# A helical minibinder against a YfiR family protein

The starting design is a 75-residue minibinder that lays two helices against a YfiR family protein from Desulfobacter hydrogenophilus. All structures and binding effects described here are predicted by computation, not measured in a laboratory.

Target: MAVLIYLYNFSKFIRWPAKAFNNEDELFVIGVVGKDAFLEISAVLESGKIGTHDISVRYYSKIDEIKGCHLLYIHQKTPDFWQPLIRKLKNSGTVMVGEASTFARQGGMIQFMTIKNKLRFIINFKAVKAAGFDLDSRLLSLALELIK

Starting design: SSSSEKIIKILFKNLKVLHRDIKKLKNAIKELRKSGGGDSNEKVISFLEKVIEILREPIDINFFLLFIIEINSDN

This is the structural model for those sequences.
């Protein structure tokens, strides 16, 4: 539930570089690895739009399937899975969001964490800037922590 | 709290309704394009496209309100 809310707002408040898209009609792809119960509400994300780009939600089971993804949620905590994925997508124009406790510190861009049973997020600002993304101040102000 | 839970349910219900309305409007546009009505259909299609864009603003508002509630809600 909270994950979908955060993913939508991340897509709205991240400033996507022009090179992230080949044309005006290209879809904005929100990718999900490690399928969970996003249920009926995930289809609602596809009523949204980023600039001229309609949102599309895609589910992936394997690293090799991930192509043309703009925002990727990695619901897999195993380092042997997500560490190679970070390296593969590092300069691909993909913003990565993970749940593993070391995800952000090991070069992931946005990491979820639970504080008093509430989902919060931290941002590795260095990794985001190195990848060429810019973040709206509203998103930065809501992060629990910025890793610089 | 039960008040925050009620507001969250309302906001998600709004999103579901908006999604269904946008989907219906997109389907109506597809049907009008298939019918081959020419210029008269283009005015209706243009109007429906404008309505869809108006409906995206409440989607953004509902997602943002949910975002703020999730961040600021107490245990």
């Amino acid at each position: 539930m909270a994950v979908l809310i955060y993913l939508y707002n991340f897509s709205k408040f991240i400033r996507w570089p022009a090179k992230a898209f080949n044309n005006e009609d290209e879809l904005f792809v929100i990718g999900v690895v490690g399928k969970d119960a996003f249920l009926e509400i995930s289809a609602v994300l596809e009523s949204g739009k980023i600039g001229t780009h309609d949102i599309s939600v895609r589910y992936y089971s394997k690293i090799d399937e991930i192509k043309g993804c703009h925002l990727l949620y990695i619901h897999q905590k195993t380092p042997d899975f997500w560490q190679p994925l970070i390296r593969k997508l590092k300069n691909s124009g993909t913003v990565m969001v993970g749940e593993a406790s070391t995800f952000a510190r090991q070069g992931g861009m946005i990491q979820f964490m639970t504080i008093k049973n509430k989902l919060r997020f931290i941002i590795n600002f260095k990794a985001v800037k190195a990848a060429g993304f810019d973040l709206d101040s509203r998103l930065l102000s809501l992060a629990l922590e910025l890793i610089k | 709290s039960s008040s925050s839970e009620k507001i969250i349910k309302i906001l998600f219900k709004n999103l579901k309704v908006l999604h269904r309305d946008i989907k219906k409007l997109k389907n109506a546009i597809k049907e009008l394009r298939k019918s081959g009505g020419g210029d008269s259909n283009e005015k209706v299609i243009s109007f429906l496209e404008k309505v869809i864009e108006i409906l995206r603003e409440p989607i953004d508002i509902n997602f943002f309100l949910l975002f703020i509630i999730e961040i600021n809600s107490d245990n």

Binder helix 2 supplies most of the interface. Its F63 sits among target I5, Y8, V44 and L45, and its F67 among target I5, Y6, N9, F121 and L142. Binder E53, R56 and D60 form salt bridges with target K49, D54 and K12, respectively, while helix 1 contributes F12, L15 and H19. Each candidate makes changes to the best design so far.

## The far end of helix 2 and target I5

The first candidate, L66→N with D74→Y, comes out far behind in the prediction. Binder L66 rests on target I5, while D74, in the tail, only grazes target K118. The candidate cannot be placed reliably, but a polar amide plausibly covers I5 less well than leucine.

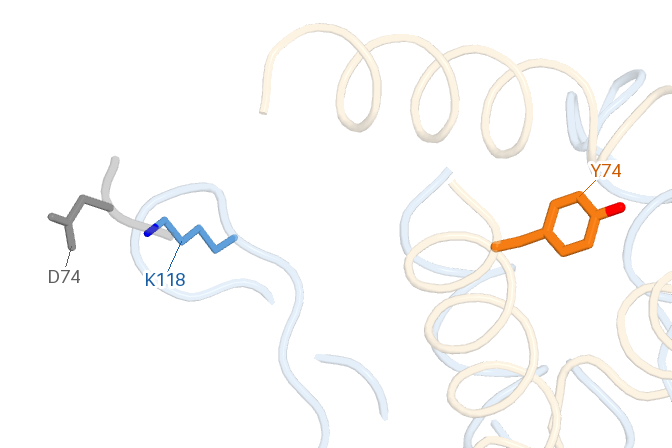
D74→Y is overlaid on the earlier pose near target K118, with the old side chain gray, the new one orange and target residues blue. Here and below, any dashes link polar atoms that lie close in one sampled model; the text follows the consensus of the predictions, so the two can differ.

With F12→Y, L66→K and N75→A, the design is expected to be a much weaker binder. The changes add a hydroxyl to the ring facing target M1, I5 and I41, put a charge beside I5, and trim the tail near target K118. No dependable pose emerges; polarity on this hydrophobic patch is a possible cause.

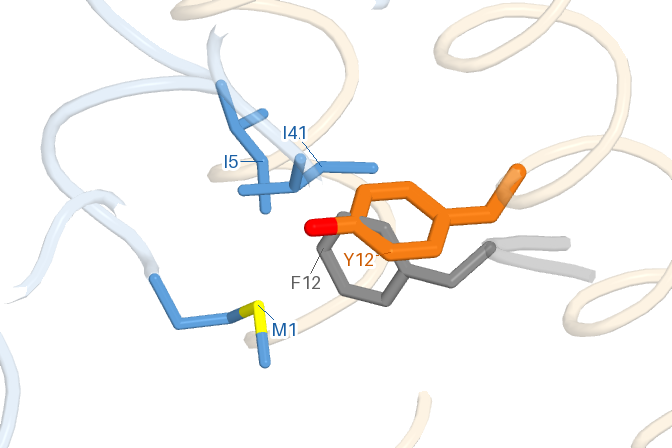
F12→Y is overlaid on the earlier pose beside target M1, I5 and I41.

The pairing of I59→L and N72→Y is superior by the score. Binder L59 keeps target S47 but gives up Y8, and the new tyrosine lies against target L142, whereas asparagine only brushed target K118. Elsewhere, binder K26 and S73 gain hydrogen bonds to the target's E46 backbone and K118, while binder L15, D60 and E70 lose some packing. Covering L142 may supply the benefit, though neither change is tested alone. Both are carried forward.

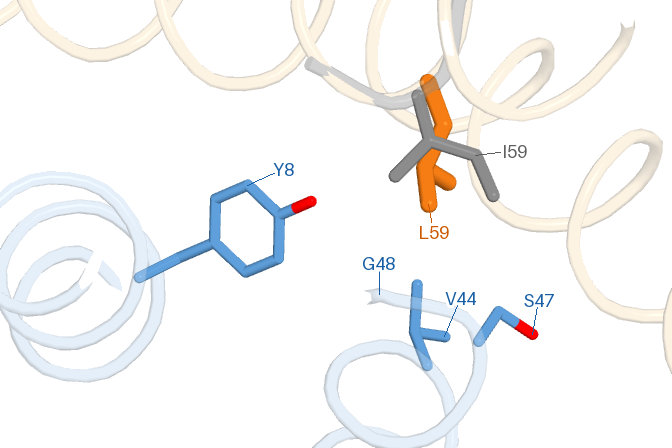
I59→L is shown with target Y8, V44, S47 and G48.

## The binding face of helix 2

Combining R56→G with I71→F leaves the candidate far behind in the prediction. Glycine removes the side chain that pairs with target D54 and bonds to the S47 backbone, and it tends to loosen helices. Phenylalanine adds bulk where isoleucine meets target R120 and L142. Without a trustworthy pose, either could be responsible.

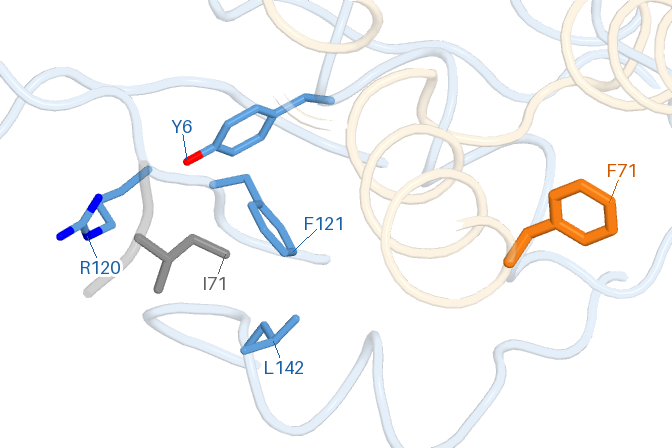
I71→F is overlaid on the earlier pose among target Y6, R120, F121 and L142.

F12→A, R56→M and F67→I together are far inferior by the score. They remove one ring from target M1 and I5, another from the site around target Y6 and F121, and the salt bridge to target D54. The placement becomes uncertain, perhaps because several supports go at once.

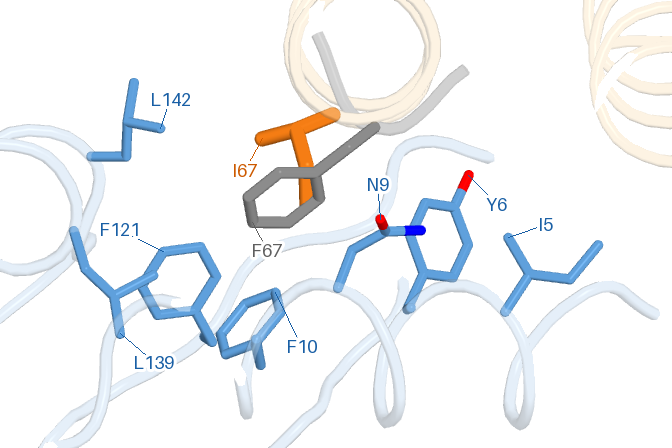
F67→I is shown among target Y6, N9, F121 and L142.

The candidate carrying K26→W, F63→W and S73→Y is expected to bind much more weakly. It replaces the side chains that hydrogen-bond to target E46 and K118, and enlarges the ring between target Y8 and L45. Crowding is a reasonable guess, with no firm pose to confirm it.

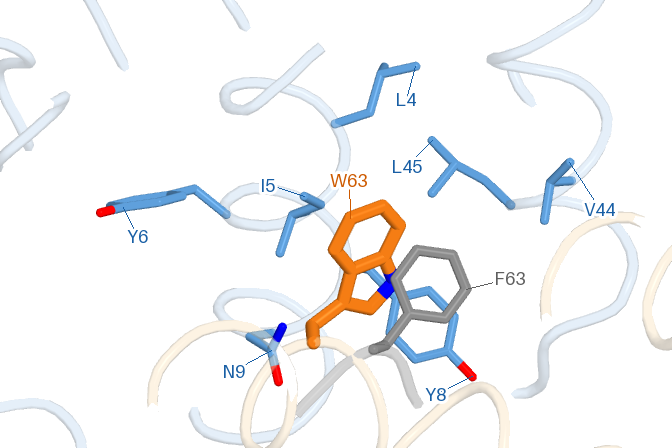
F63→W is overlaid on the earlier pose among target I5, Y8, V44 and L45.

With L59→F, F63→N and F67→V, the design falls far behind in the prediction. Bulk grows beside target S47, while the two central rings give way to a polar amide and a short branched group. The binder finds no settled position, possibly because both hydrophobic sites are poorly filled.

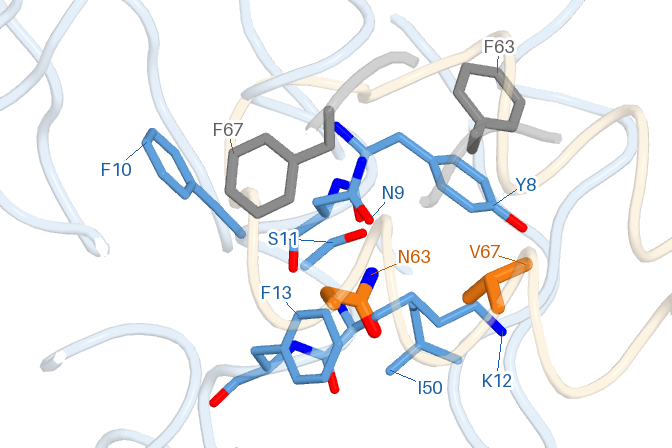
F63→N and F67→V are overlaid on the earlier pose near target Y8, N9, F10 and K12.

## Both helices around target V44

F12→Y with L15→H is much inferior by the score. Binder Y12 trades packing on target M1 and I5 for a hydrogen bond to the M1 backbone, and binder H15 presses on target V44, which leucine only skimmed. These new contacts may not repay the cost of taking polar groups out of water.

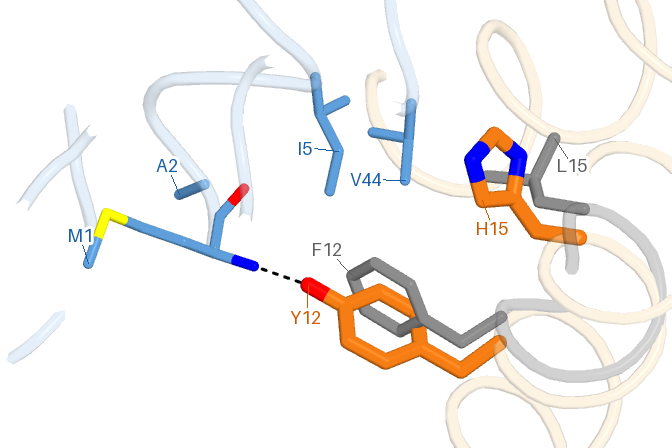
F12→Y and L15→H are shown with target M1, A2, I5 and V44.

Changing F63→Y and F64→E gives what is expected to be a far weaker binder. A hydroxyl is added at the site lined by target I5 and L45, and a carboxylate replaces the ring against target F13. Both seem ill suited to nonpolar neighbours, although the new arrangement is unresolved.

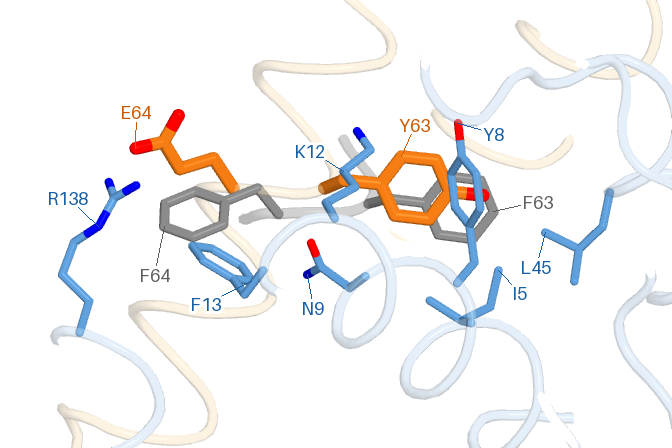
F63→Y and F64→E are shown with target I5, Y8, F13 and L45.

E53→D, F63→L and Y72→V come out behind in the prediction. The shorter binder D53 loses the salt bridge to target K49, and V72 no longer holds target L142. Binder L63 keeps its site apart from target V44. Neighbours also shift: binder F67 leaves target F121 and L142 for F10, and binder F12 leaves target M1, while binder L15 and R56 gain packing. The loss cannot be assigned to any one change.

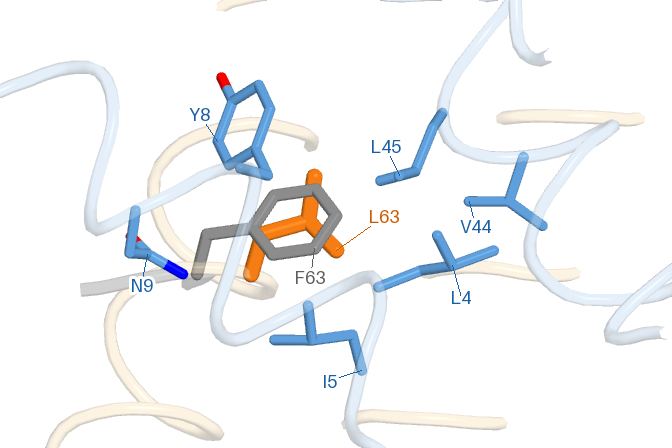
F63→L is shown among target I5, Y8, N9, V44 and L45.

On helix 1, L15→E with I22→M is far inferior by the score. Glutamate brings a charge near hydrophobic target V44, and flexible methionine replaces the isoleucine resting on target S47. An unpaired charge could be costly here, but there is no reliable pose to inspect.

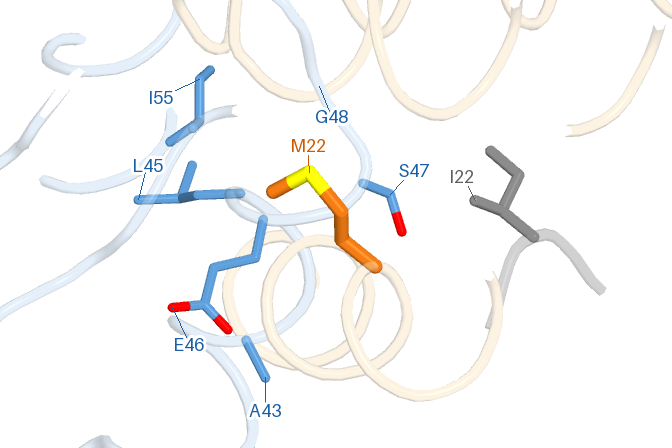
I22→M is overlaid on the earlier pose near target A43, E46, S47 and G48.

The combination H19→W, F63→S and N75→V is expected to be a much weaker binder. Binder H19 both lies against target A43 and V44 and hydrogen-bonds to S47, a fit tryptophan may not reproduce. Serine probably leaves the site beside target L45 underfilled, while the tail position has little contact to lose. The candidate's placement remains undetermined.

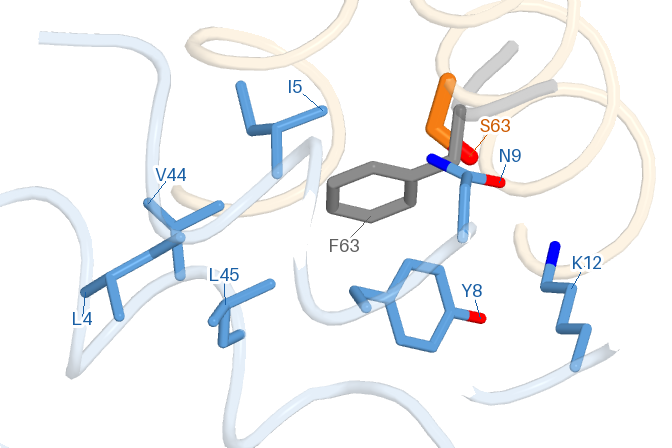
F63→S is shown among target I5, Y8, V44 and L45.

## The polar edge around target S47 and the adjoining core

R56→T, D60→V and F64→L put the design far behind in the prediction. The changes remove the partners of target D54 and K12, along with a hydrogen bond to target Y8 and the ring against target F13. No convincing pose results, plausibly because nothing replaces those polar links.

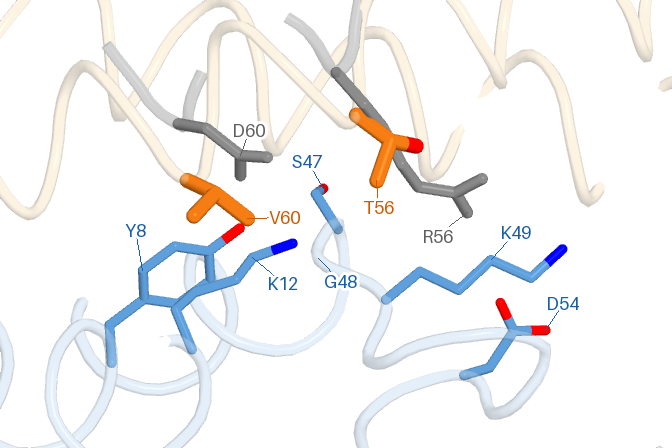
R56→T and D60→V are overlaid on the earlier pose near target Y8, K12, S47 and D54.

H19→L with F67→V proves far inferior by the score. Leucine cannot hydrogen-bond to target S47, and valine is probably too short to span target Y6, F121 and L142. The pose is again uncertain, as in the other candidates that shrink binder F67.

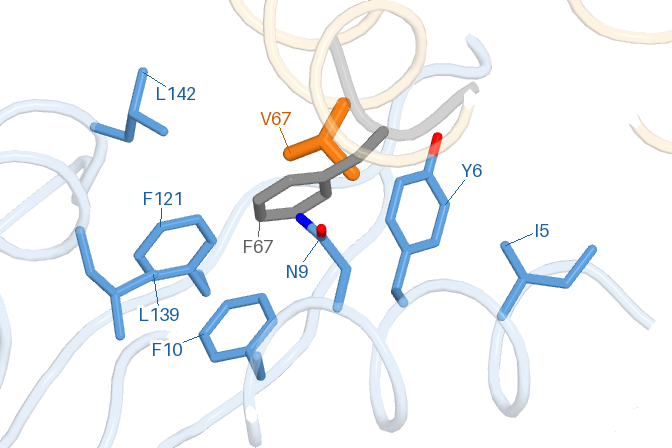
F67→V is shown among target Y6, N9, F121 and L142.

A candidate with R56→N, F63→M and I68→R is expected to bind far more weakly. Binder M63 retains most of the ring's contacts, but N56 only brushes target S47, G48 and K49, and R68 abandons target L142. Binder S73 also loses its backbone hydrogen bond to target K118. The contacts suggest that the damage lies mainly at the flanks.

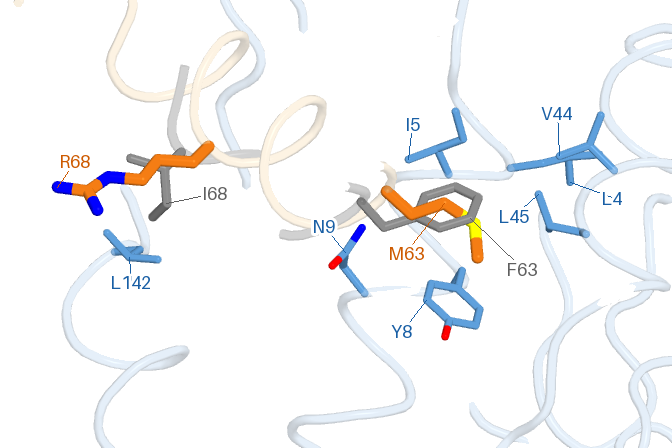
F63→M and I68→R are shown with target I5, Y8, L45 and L142.

K26→R, R56→Q and F63→L come out ahead in the prediction. Binder R26 takes over the salt bridge to target D54 and hydrogen-bonds to the backbone of target E46 and S47. Neutral binder Q56 bonds to the backbone of target S47 and K49, without holding a like charge beside that lysine. Binder L63 keeps target Y8 and L45 but lets go of I5 and V44. Binder L15, E53 and D60 gain packing, while S73 loses its side-chain hydrogen bond. Since F63→L also appears in a losing candidate, the rearranged polar edge is the likelier benefit, though this is not isolated. All three changes are kept.

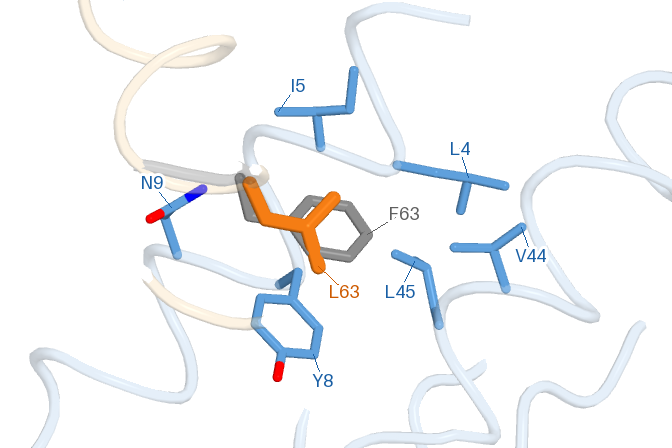
F63→L is shown with target I5, Y8, N9, V44 and L45.

## What the target surface asks for

The best design overall carries K26→R, R56→Q, I59→L, F63→L and N72→Y. It is far superior to the start by the score, and its interface is predicted with confidence.

Final design: SSSSEKIIKILFKNLKVLHRDIKKLRNAIKELRKSGGGDSNEKVISFLEKVIEILQEPLDINLFLLFIIEIYSDN

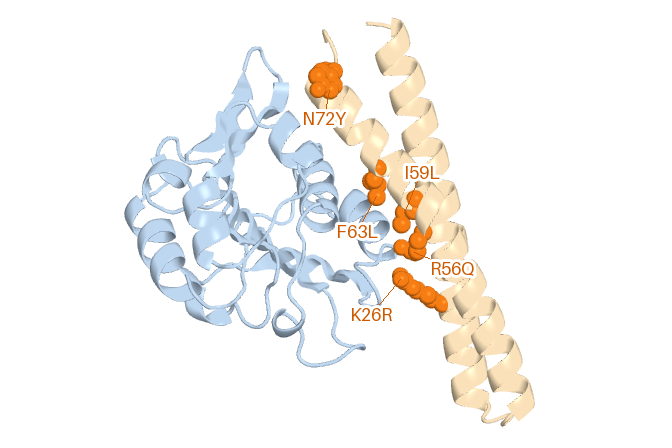
The final complex shows the target in pale blue and the binder in pale orange, with side chains that differ from the start as orange spheres.

The predictions favor a hydrophobic face on binder helix 2: phenylalanine at 67, leucine or phenylalanine at 63, F64 and L66 alongside, and I68, I71 and Y72 around target L142. On helix 1, they favor nonpolar F12 and L15, with H19 both packing and hydrogen-bonding.

At the polar edge, they favor binder E53 opposite target K49, binder D60 opposite target K12, and binder R26 reaching target D54, accompanied by a long, neutral hydrogen-bonding side chain at 56.

Because the changes always come in groups, the cautions are inferences. The predictions argue against polar or charged groups at binder positions 12, 15, 63, 64, 66 and 68, against shrinking F67 or enlarging position 63 to tryptophan, and against removing a salt bridge without supplying a replacement.